User: A histidine sits in a loop between two strands of my target, a DUF2591 domain-containing protein from Xenorhabdus. I have a helical minibinder of 77 residues to pair with it.

Target: MKIKTSELTGRALDWAVCLAIGGTANADNTVIIPPNGVYCLLSNGAGDFTPTTNWSQSGELIERYKVKFEHSVHIWFASCKRGMLALGRTPQIAICRAVVTAQLGDEVDIPDELVEGV

Starting binder: QYSLEQALYLVLKGKNGFSSELARAFRAAVKRSVKDPEIAERFIEVYEQGRKASKSMREAYKVRIEELIEKRLELQQ

This is the structural model for those sequences.
Amino acid sequence: MKIKTSELTGRALDWAVCLAIGGTANADNTVIIPPNGVYCLLSNGAGDFTPTTNWSQSGELIERYKVKFEHSVHIWFASCKRGMLALGRTPQIAICRAVVTAQLGDEVDIPDELVEGV
Amino acid sequence: QYSLEQALYLVLKGKNGFSSELARAFRAAVKRSVKDPEIAERFIEVYEQGRKASKSMREAYKVRIEELIEKRLELQQ
Repeated sequence: MKIKTSELTGRALDWAVCLAIGGTANADNTVIIPPNGVYCLLSNGAGDFTPTTNWSQSGELIERYKVKFEHSVHIWFASCKRGMLALGRTPQIAICRAVVTAQLGDEVDIPDELVEGV
Repeated sequence: QYSLEQALYLVLKGKNGFSSELARAFRAAVKRSVKDPEIAERFIEVYEQGRKASKSMREAYKVRIEELIEKRLELQQ
């Protein structure tokens, strides 16, 4: 299912990050693995690839993609490519959306199971 | 043209927030990106209220814009 990057949340956003950093999915899109092979994410939402909630994993994105981010009263802005700005409730979400936007653009194909917990 | 995120940044952090120069760009960005018509109309309404407000009241309208952003994020469109 194609989803706007700005609307991605949770494990769907984690999947999109894995794609953005060069991760590989199996033929039926039931598992995706990042390039270092250390983590995984399943289409049912299981797995330890969690950059949207894990600072160690989002920190790696900051370093690799030179992400800047900035707090406003209740929201976070992030960017890693000029003219492409993302926002999120948490800094990790904003950072992840910024990386996905820069690498994959404004829409991403996500397994249907991850969209709204299908 | 501006994404919704760029337009919001200019309103909240830019020196020309709530300006007439930004008004058409903000309205266009909201209409392109906010699918819920009630939320979209509320963004535009709050922006126009901020544009007509005194400089001292504009900070209050920035807070209302952020409340709408939070609501949009919660609804996930």

Advisor: Every structure and outcome here is a computed prediction, with no assay behind it. The starting binder has no reliable modelled placement on the target. Each trial is compared with the template, meaning the best design so far.

User: What does p.Glu74Ala do in the binder's fourth helix?

Advisor: It is predicted to be neutral. The binder lacks a dependable pose with either residue, so there are no contacts to interpret. The starting sequence remains the template.

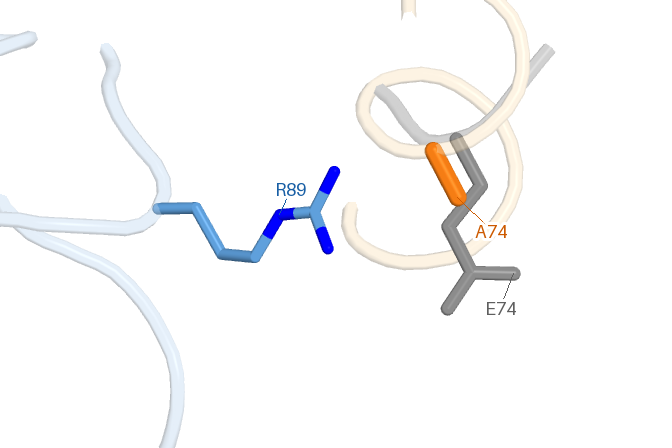
The binder's p.Glu74Ala near target Arg89, with the old side chain gray, the new one orange and target residues blue. These views use one predicted model apiece and draw its polar contacts as dashes; the text follows the consensus of the predictions, so the two can differ.

User: And p.Glu70Phe, a turn earlier?

Advisor: This substitution is predicted to stabilize the complex, and it enters the template. The binder now adopts a defined pose, with Phe70 against the target's loop histidine, His74. An aromatic ring plausibly offers the imidazole a broad packing surface that a flexible, charged glutamate does not.

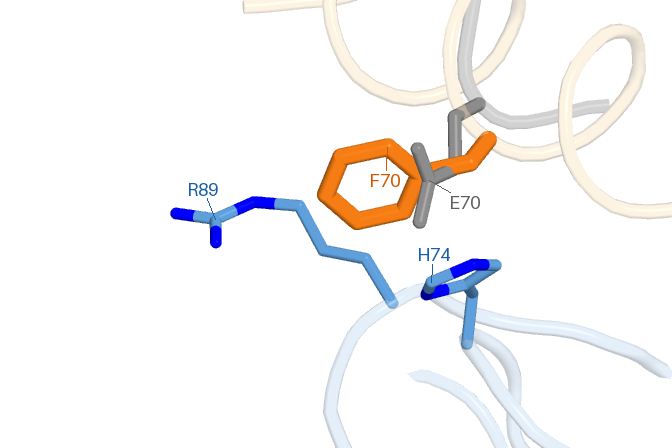
The binder's p.Glu70Phe with target His74 and Arg89.

User: What about p.Ile69Tyr next door?

Advisor: It is predicted to be deleterious. The binder's Ile69 rests against target Ile75, and with tyrosine the pose becomes uncertain. The long phenol side chain may fit poorly where a compact aliphatic one sits.

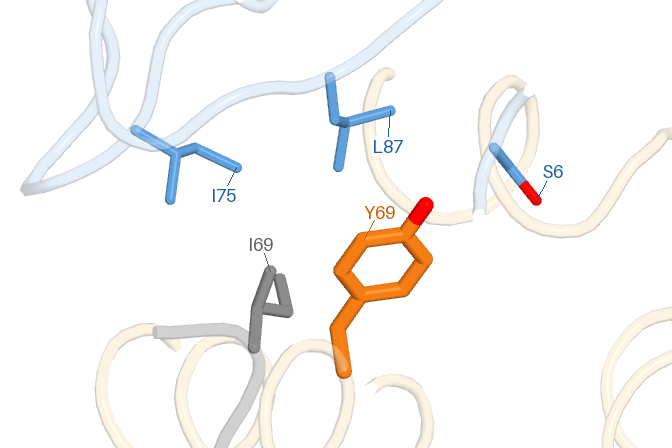
The binder's p.Ile69Tyr with target Ser6, Ile75 and Leu87.

User: How does p.Leu73Val fare in the same helix?

Advisor: Valine is predicted to destabilize the complex. The binder's Leu73 reaches target Ile75, Gly88 and Arg89, whereas Val73 holds no consistent contact. Binder Phe70 picks up target Arg89, but binder Glu66 stops packing against target Ser72, and binder Gln76 loses its hydrogen bonds to target Arg97 and the Ser6 backbone. Valine is probably too short to seat this end of the helix.

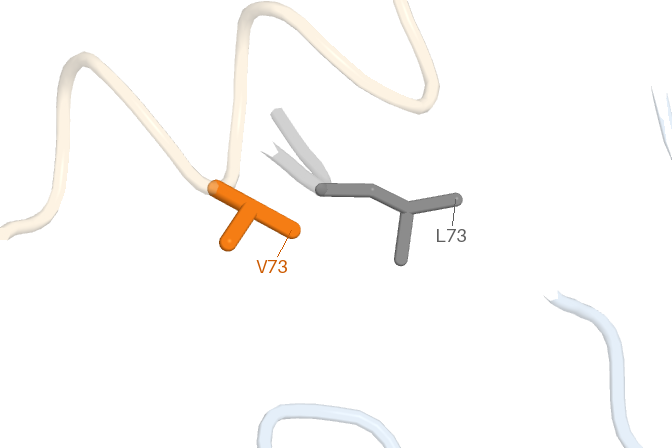
The binder's p.Leu73Val, with the old binder laid onto the new pose and no target residue close enough to draw.

User: What happens with p.Glu5Ala/p.Ile39Leu/p.Glu66Asp/p.Gln76Leu?

Advisor: Together they are predicted to be neutral, so the template stands. In the binder's first helix, Ala5 keeps target Leu85 and Leu87 but gives up Ala86. Binder Asp66 adds a hydrogen bond to the target's His74 side chain, while binder Leu76 trades hydrogen bonds to target Ser6, Thr9 and Arg97 for packing on Glu7. Binder position 39 has no lasting contact either way. Gains and losses may cancel.

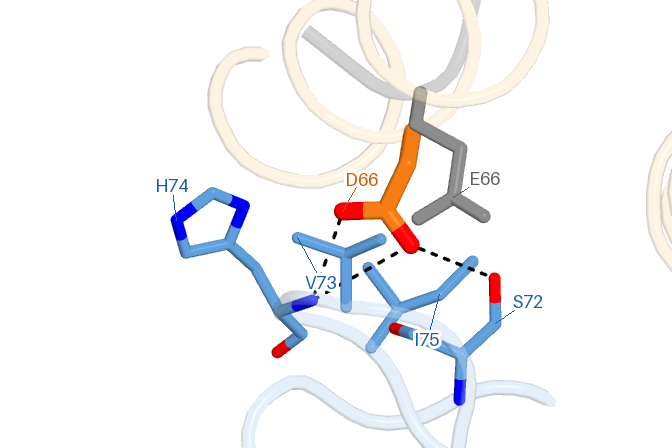
The binder's p.Glu66Asp with target Ser72, Val73, His74 and Ile75.

User: And p.Glu66Ser by itself?

Advisor: The predicted effect is neutral, and it is not kept. The binder's Glu66 hydrogen-bonds to target Ser72 and the His74 backbone. Serine gives up these bonds but still lies against target Val73, His74 and Ile75. Binder Leu73 loses its packing, while binder Leu8 gains target Phe77 and binder Leu12 gains target Val73 and Ile75, which may compensate.

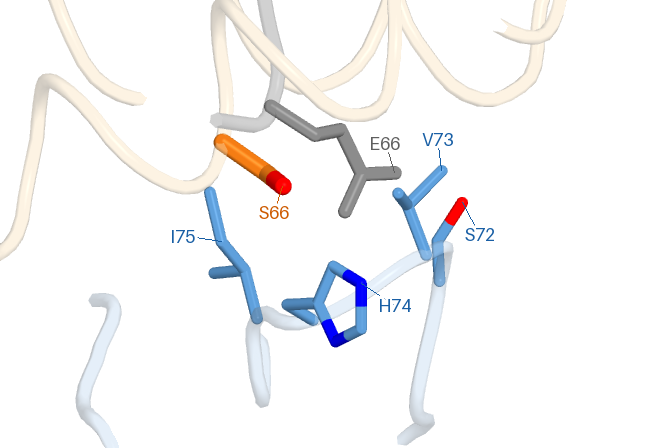
The binder's p.Glu66Ser with target Ser72, Val73, His74 and Ile75.

User: What comes of p.Glu5Lys/p.Arg32Met/p.Ser33Ala/p.Leu73Met?

Advisor: The set is predicted to be strongly deleterious, leaving no trustworthy pose. It alters binder Glu5, which lies along target Leu85, Ala86 and Leu87, and binder Leu73, whose contacts include target Ile75. Binder Arg32 and Ser33, in the second helix, only graze target Lys4. The two packing positions are likelier causes, but the trial cannot separate them.

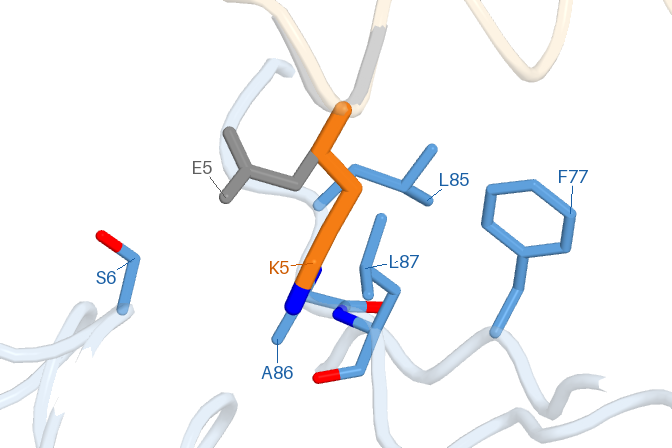
The binder's p.Glu5Lys, laid onto the earlier design's pose, with target Phe77, Leu85, Ala86 and Leu87.

User: How about p.Lys13Arg/p.Arg32Glu/p.Lys35Asn/p.Arg72Trp?

Advisor: These are predicted to destabilize the complex, and again the placement is unreliable. In the template, binder Lys13 forms a salt bridge with target Glu70, binder Arg32 and Lys35 lie near target Lys4, and binder Arg72 brushes target Glu7. Arginine could preserve that bridge, so the old contacts do not explain the loss.

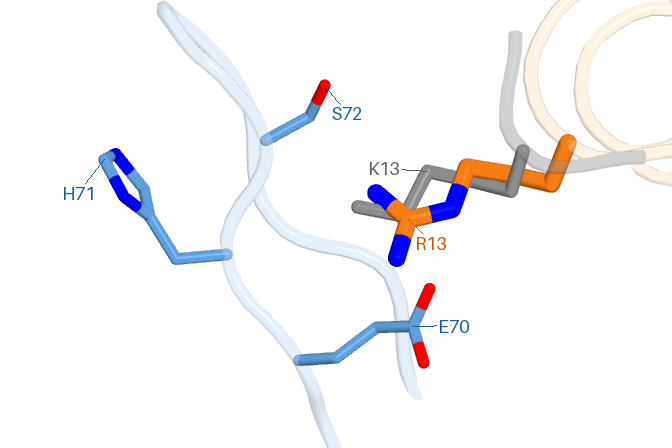
The binder's p.Lys13Arg with target Glu70, His71 and Ser72.

User: What does p.Glu66Met do?

Advisor: Methionine is predicted to destabilize the complex severely, with no dependable pose left. It is about as long as glutamate but cannot match its hydrogen bonds to the target's Ser72 and His74. Since serine is tolerated without those bonds, the trouble is probably a large nonpolar group set against the loop's polar atoms.

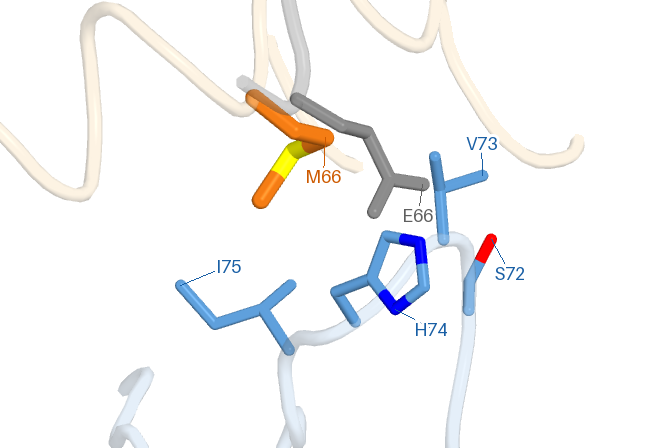
The binder's p.Glu66Met with target Ser72, Val73, His74 and Ile75.

User: And p.Glu66Asp on its own?

Advisor: It is predicted to be strongly beneficial, and it joins Phe70 in the template. Like glutamate, Asp66 hydrogen-bonds to target Ser72 and the His74 backbone, but it also engages the His74 side chain and the Val73 backbone. Binder Glu67 gains packing on target His74, binder Phe70 on target Arg89, and binder Leu8 on target Phe77.

Being a methylene shorter, aspartate seems to hold its carboxylate where the loop's hydrogen-bond donors converge. Its companions in the earlier neutral set apparently masked this benefit.

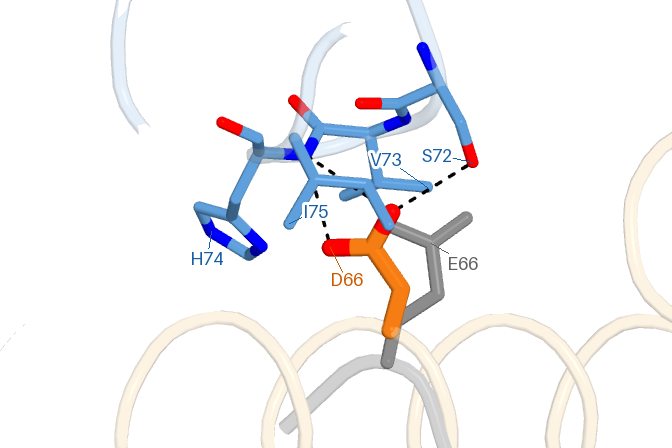
The binder's p.Glu66Asp with target Ser72, Val73, His74 and Ile75.

User: What is the outcome of p.Glu5Ala/p.Asn16Gln/p.Ile69Val/p.Phe70Asp?

Advisor: A large destabilization of the complex is predicted, with the pose no longer defined. Binder Phe70 covers target His74, Ile75 and Arg89 in the template, and aspartate removes that ring. This is a plausible cause, but the binder's packing residues Glu5 and Ile69 shrink too, so it is not isolated. Binder Asn16, in a loop, has no regular contact to lose.

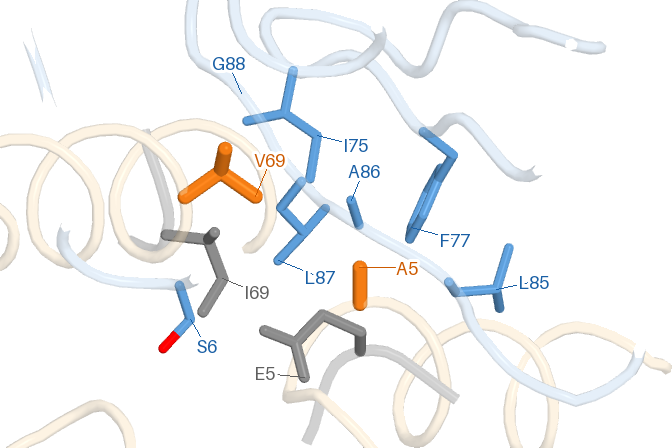
The binder's p.Glu5Ala/p.Ile69Val, laid onto the earlier design's pose, with target Ile75, Phe77, Leu85 and Leu87.

User: How does p.Leu73Gly compare?

Advisor: It is predicted to be highly deleterious. Leucine's packing on target Ile75, Gly88 and Arg89 dwindles to a faint touch on Arg89, and binder Gln76 loses its bond to target Arg97. Binder Ile69 and Glu74 gain contacts with target Leu87 and Arg89, respectively, without making up the loss. As with valine, the position seems to need leucine's reach, and glycine may also loosen the helix.

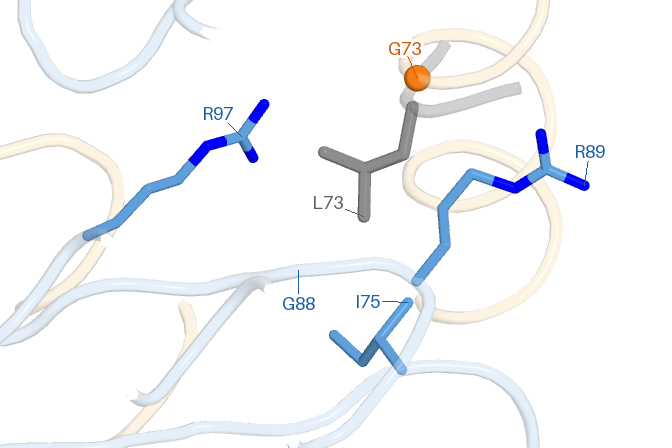
The binder's p.Leu73Gly with target Ile75, Gly88, Arg89 and Arg97.

User: What about p.Asp66Phe?

Advisor: Phenylalanine is predicted to destabilize the complex greatly, and the binder loses its settled placement. The ring cannot reproduce aspartate's hydrogen bonds to target Ser72, Val73 and His74. This agrees with methionine in suggesting that the loop does not accept nonpolar bulk here.

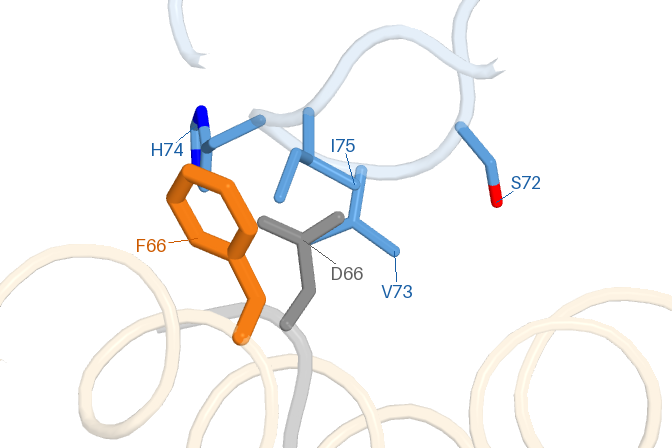
The binder's p.Asp66Phe with target Ser72, Val73, His74 and Ile75.

User: And p.Ile69Leu?

Advisor: The swap is predicted to be deleterious. Binder Leu69 keeps target Ile75 and adds Leu87, while binder Glu67 leaves target His74 and binder Lys35 moves away from target Lys4. These contacts do not clearly account for the result. Given the tyrosine trial, isoleucine's particular shape may matter more than hydrophobicity alone.

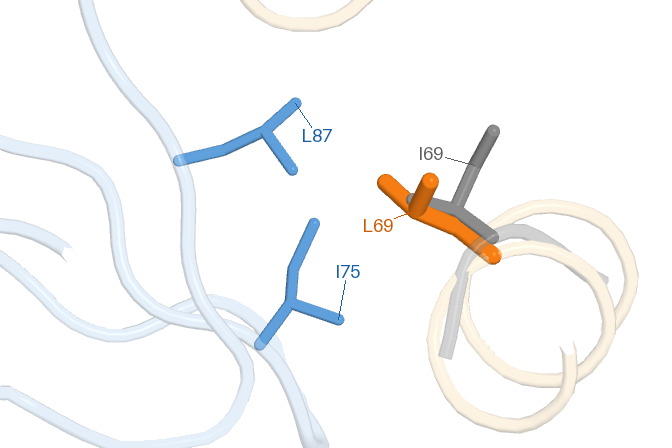
The binder's p.Ile69Leu with target Ile75 and Leu87.

User: What does p.Lys35Glu do in the binder's loop?

Advisor: It is predicted to be neutral, leaving the template unchanged. Binder Lys35 sits close to the like charge of target Lys4, and glutamate turns that pairing into a salt bridge. Water may screen these charges enough that neither arrangement matters much.

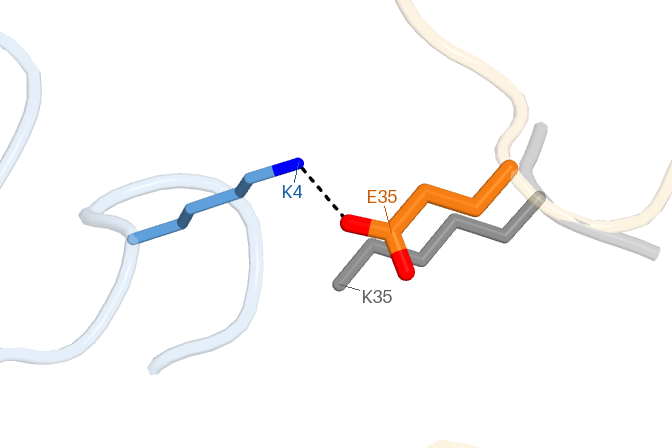
The binder's p.Lys35Glu with target Lys4.

User: How does p.Gln6Ala fare in the first helix?

Advisor: Alanine is predicted to destabilize the complex. Binder Gln6 hydrogen-bonds to the backbone of target Gly83, whereas Ala6 merely skims target Leu85. Binder Leu73 also loses target Ile75, and binder Glu67 loses target His74, although binder Lys35 gains a salt bridge to target Glu7 and binder Ile69 reaches target Leu87. The glutamine's bond may help hold the whole binder in register.

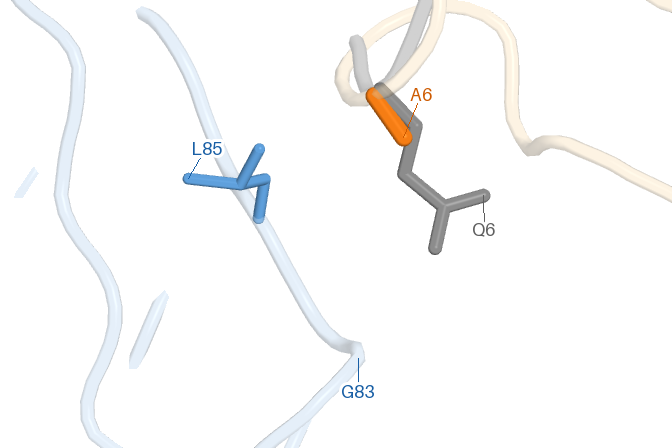
The binder's p.Gln6Ala with target Gly83 and Leu85.

User: What happens with p.Ser56Glu/p.Asp66Glu/p.Phe70Glu/p.Gln76Glu?

Advisor: The combination is predicted to be severely deleterious, with no credible pose. It reverses both adopted substitutions, removing the binder's aspartate and aromatic ring from target His74. It also changes binder Gln76, which bonds to target Ser6 and Arg97, and binder Ser56, which has no stable contact. The reversals could suffice, though their share is unknown.

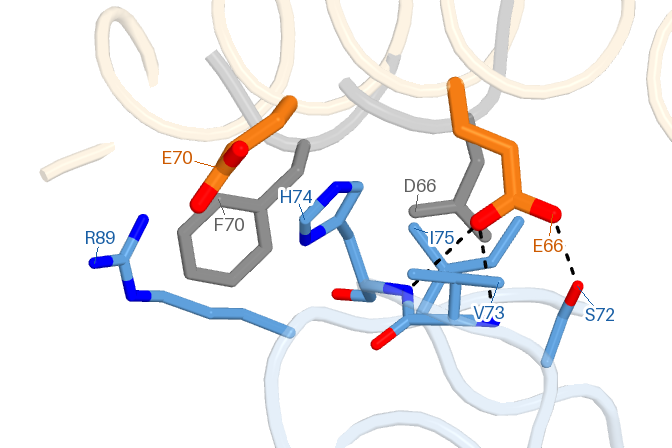
The binder's p.Asp66Glu/p.Phe70Glu with target Ser72, Val73, His74, Ile75 and Arg89.

User: And p.Glu5Ser/p.Lys13Arg/p.Asp66Gly/p.Ile69Thr?

Advisor: This set is predicted to destabilize the complex heavily. Binder Gly66 loses all of aspartate's hydrogen bonds and only grazes target Val73 and Ile75. Binder Ser5 keeps just target Leu85, and binder Thr69 still meets target Ile75. Binder Arg13 retains the salt bridge to target Glu70 but drops the bond to the His71 backbone. Losing Asp66 is a likely contributor, though the other changes may add to it.

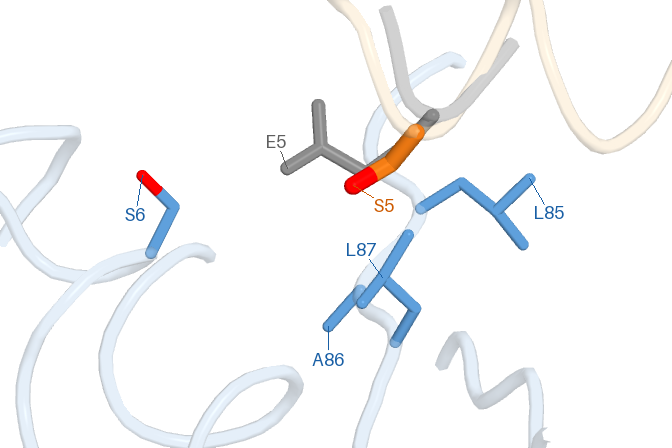
The binder's p.Glu5Ser with target Ser6, Leu85, Ala86 and Leu87.

User: What comes of p.Glu5Ala/p.Leu8Val/p.Ser20Ile/p.Lys55Pro?

Advisor: The group is predicted to be beneficial, and all four enter the template. Binder Ala5 keeps target Leu85 and Leu87 while releasing Ala86, and binder Val8 meets target Phe77 as leucine does. Binder Ile69 gains target Leu87, and binder Glu67 loses target His74. Positions 20 and 55, in the binder's second and fourth helices, make no persistent contact before or after. Removing a charge beside the target's leucines could help, but the contacts offer no clear explanation and no single substitution can take the credit.

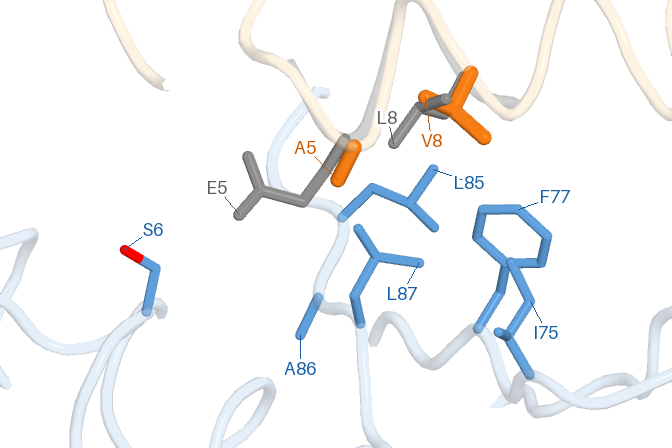
The binder's p.Glu5Ala/p.Leu8Val with target Phe77, Leu85, Ala86 and Leu87.

User: Which design is best overall?

Advisor: The one just formed, carrying p.Glu5Ala/p.Leu8Val/p.Ser20Ile/p.Lys55Pro/p.Glu66Asp/p.Glu70Phe. It is predicted to form a far more stable complex than the starting binder, with a confidently modelled interface.

Final binder: QYSLAQAVYLVLKGKNGFSIELARAFRAAVKRSVKDPEIAERFIEVYEQGRKASPSMREAYKVRIDELIFKRLELQQ

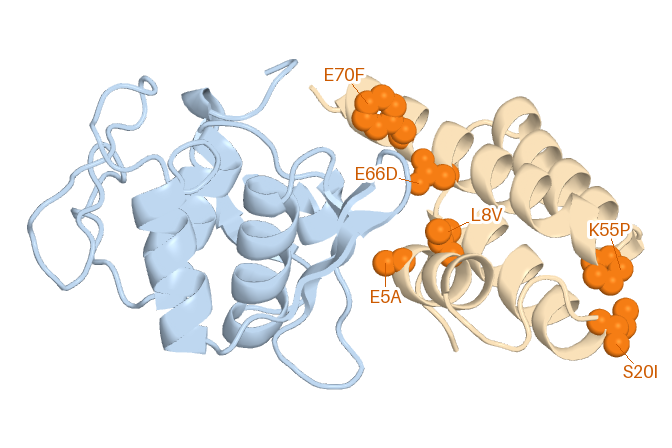
The whole final complex, with the target pale blue, the binder pale orange and side chains that differ from the start as orange spheres.

User: So what does this target want from a binder?

Advisor: The predictions favor a helix that meets the target's His74 loop with both a short carboxylate and an aromatic ring. Binder Asp66 supplies hydrogen bonds to target Ser72 and His74, and binder Phe70 covers target His74, Ile75 and Arg89. Beside them, the preferred binder residues are isoleucine at 69, against target Ile75 and Leu87, and leucine at 73, reaching target Ile75, Gly88 and Arg89. Binder Gln76 adds hydrogen bonds to target Ser6, Thr9 and Arg97, though it is never changed alone.

On the binder's first helix, the predictions favor keeping Gln6 for its bond to the target's Gly83 backbone. Binder Ala5, Val8, Tyr9 and Leu12 cover the hydrophobic patch of target Phe77, Leu85 and Leu87, while binder Tyr9 and Lys13 engage target Glu70. Their individual contributions are untested.

Reversing the charge at binder position 35 brings no predicted gain. The binder substitutions to avoid, by these predictions, are large nonpolar residues at 66, tyrosine or leucine at 69, a return to glutamate at 70, valine or glycine at 73, and alanine at 6.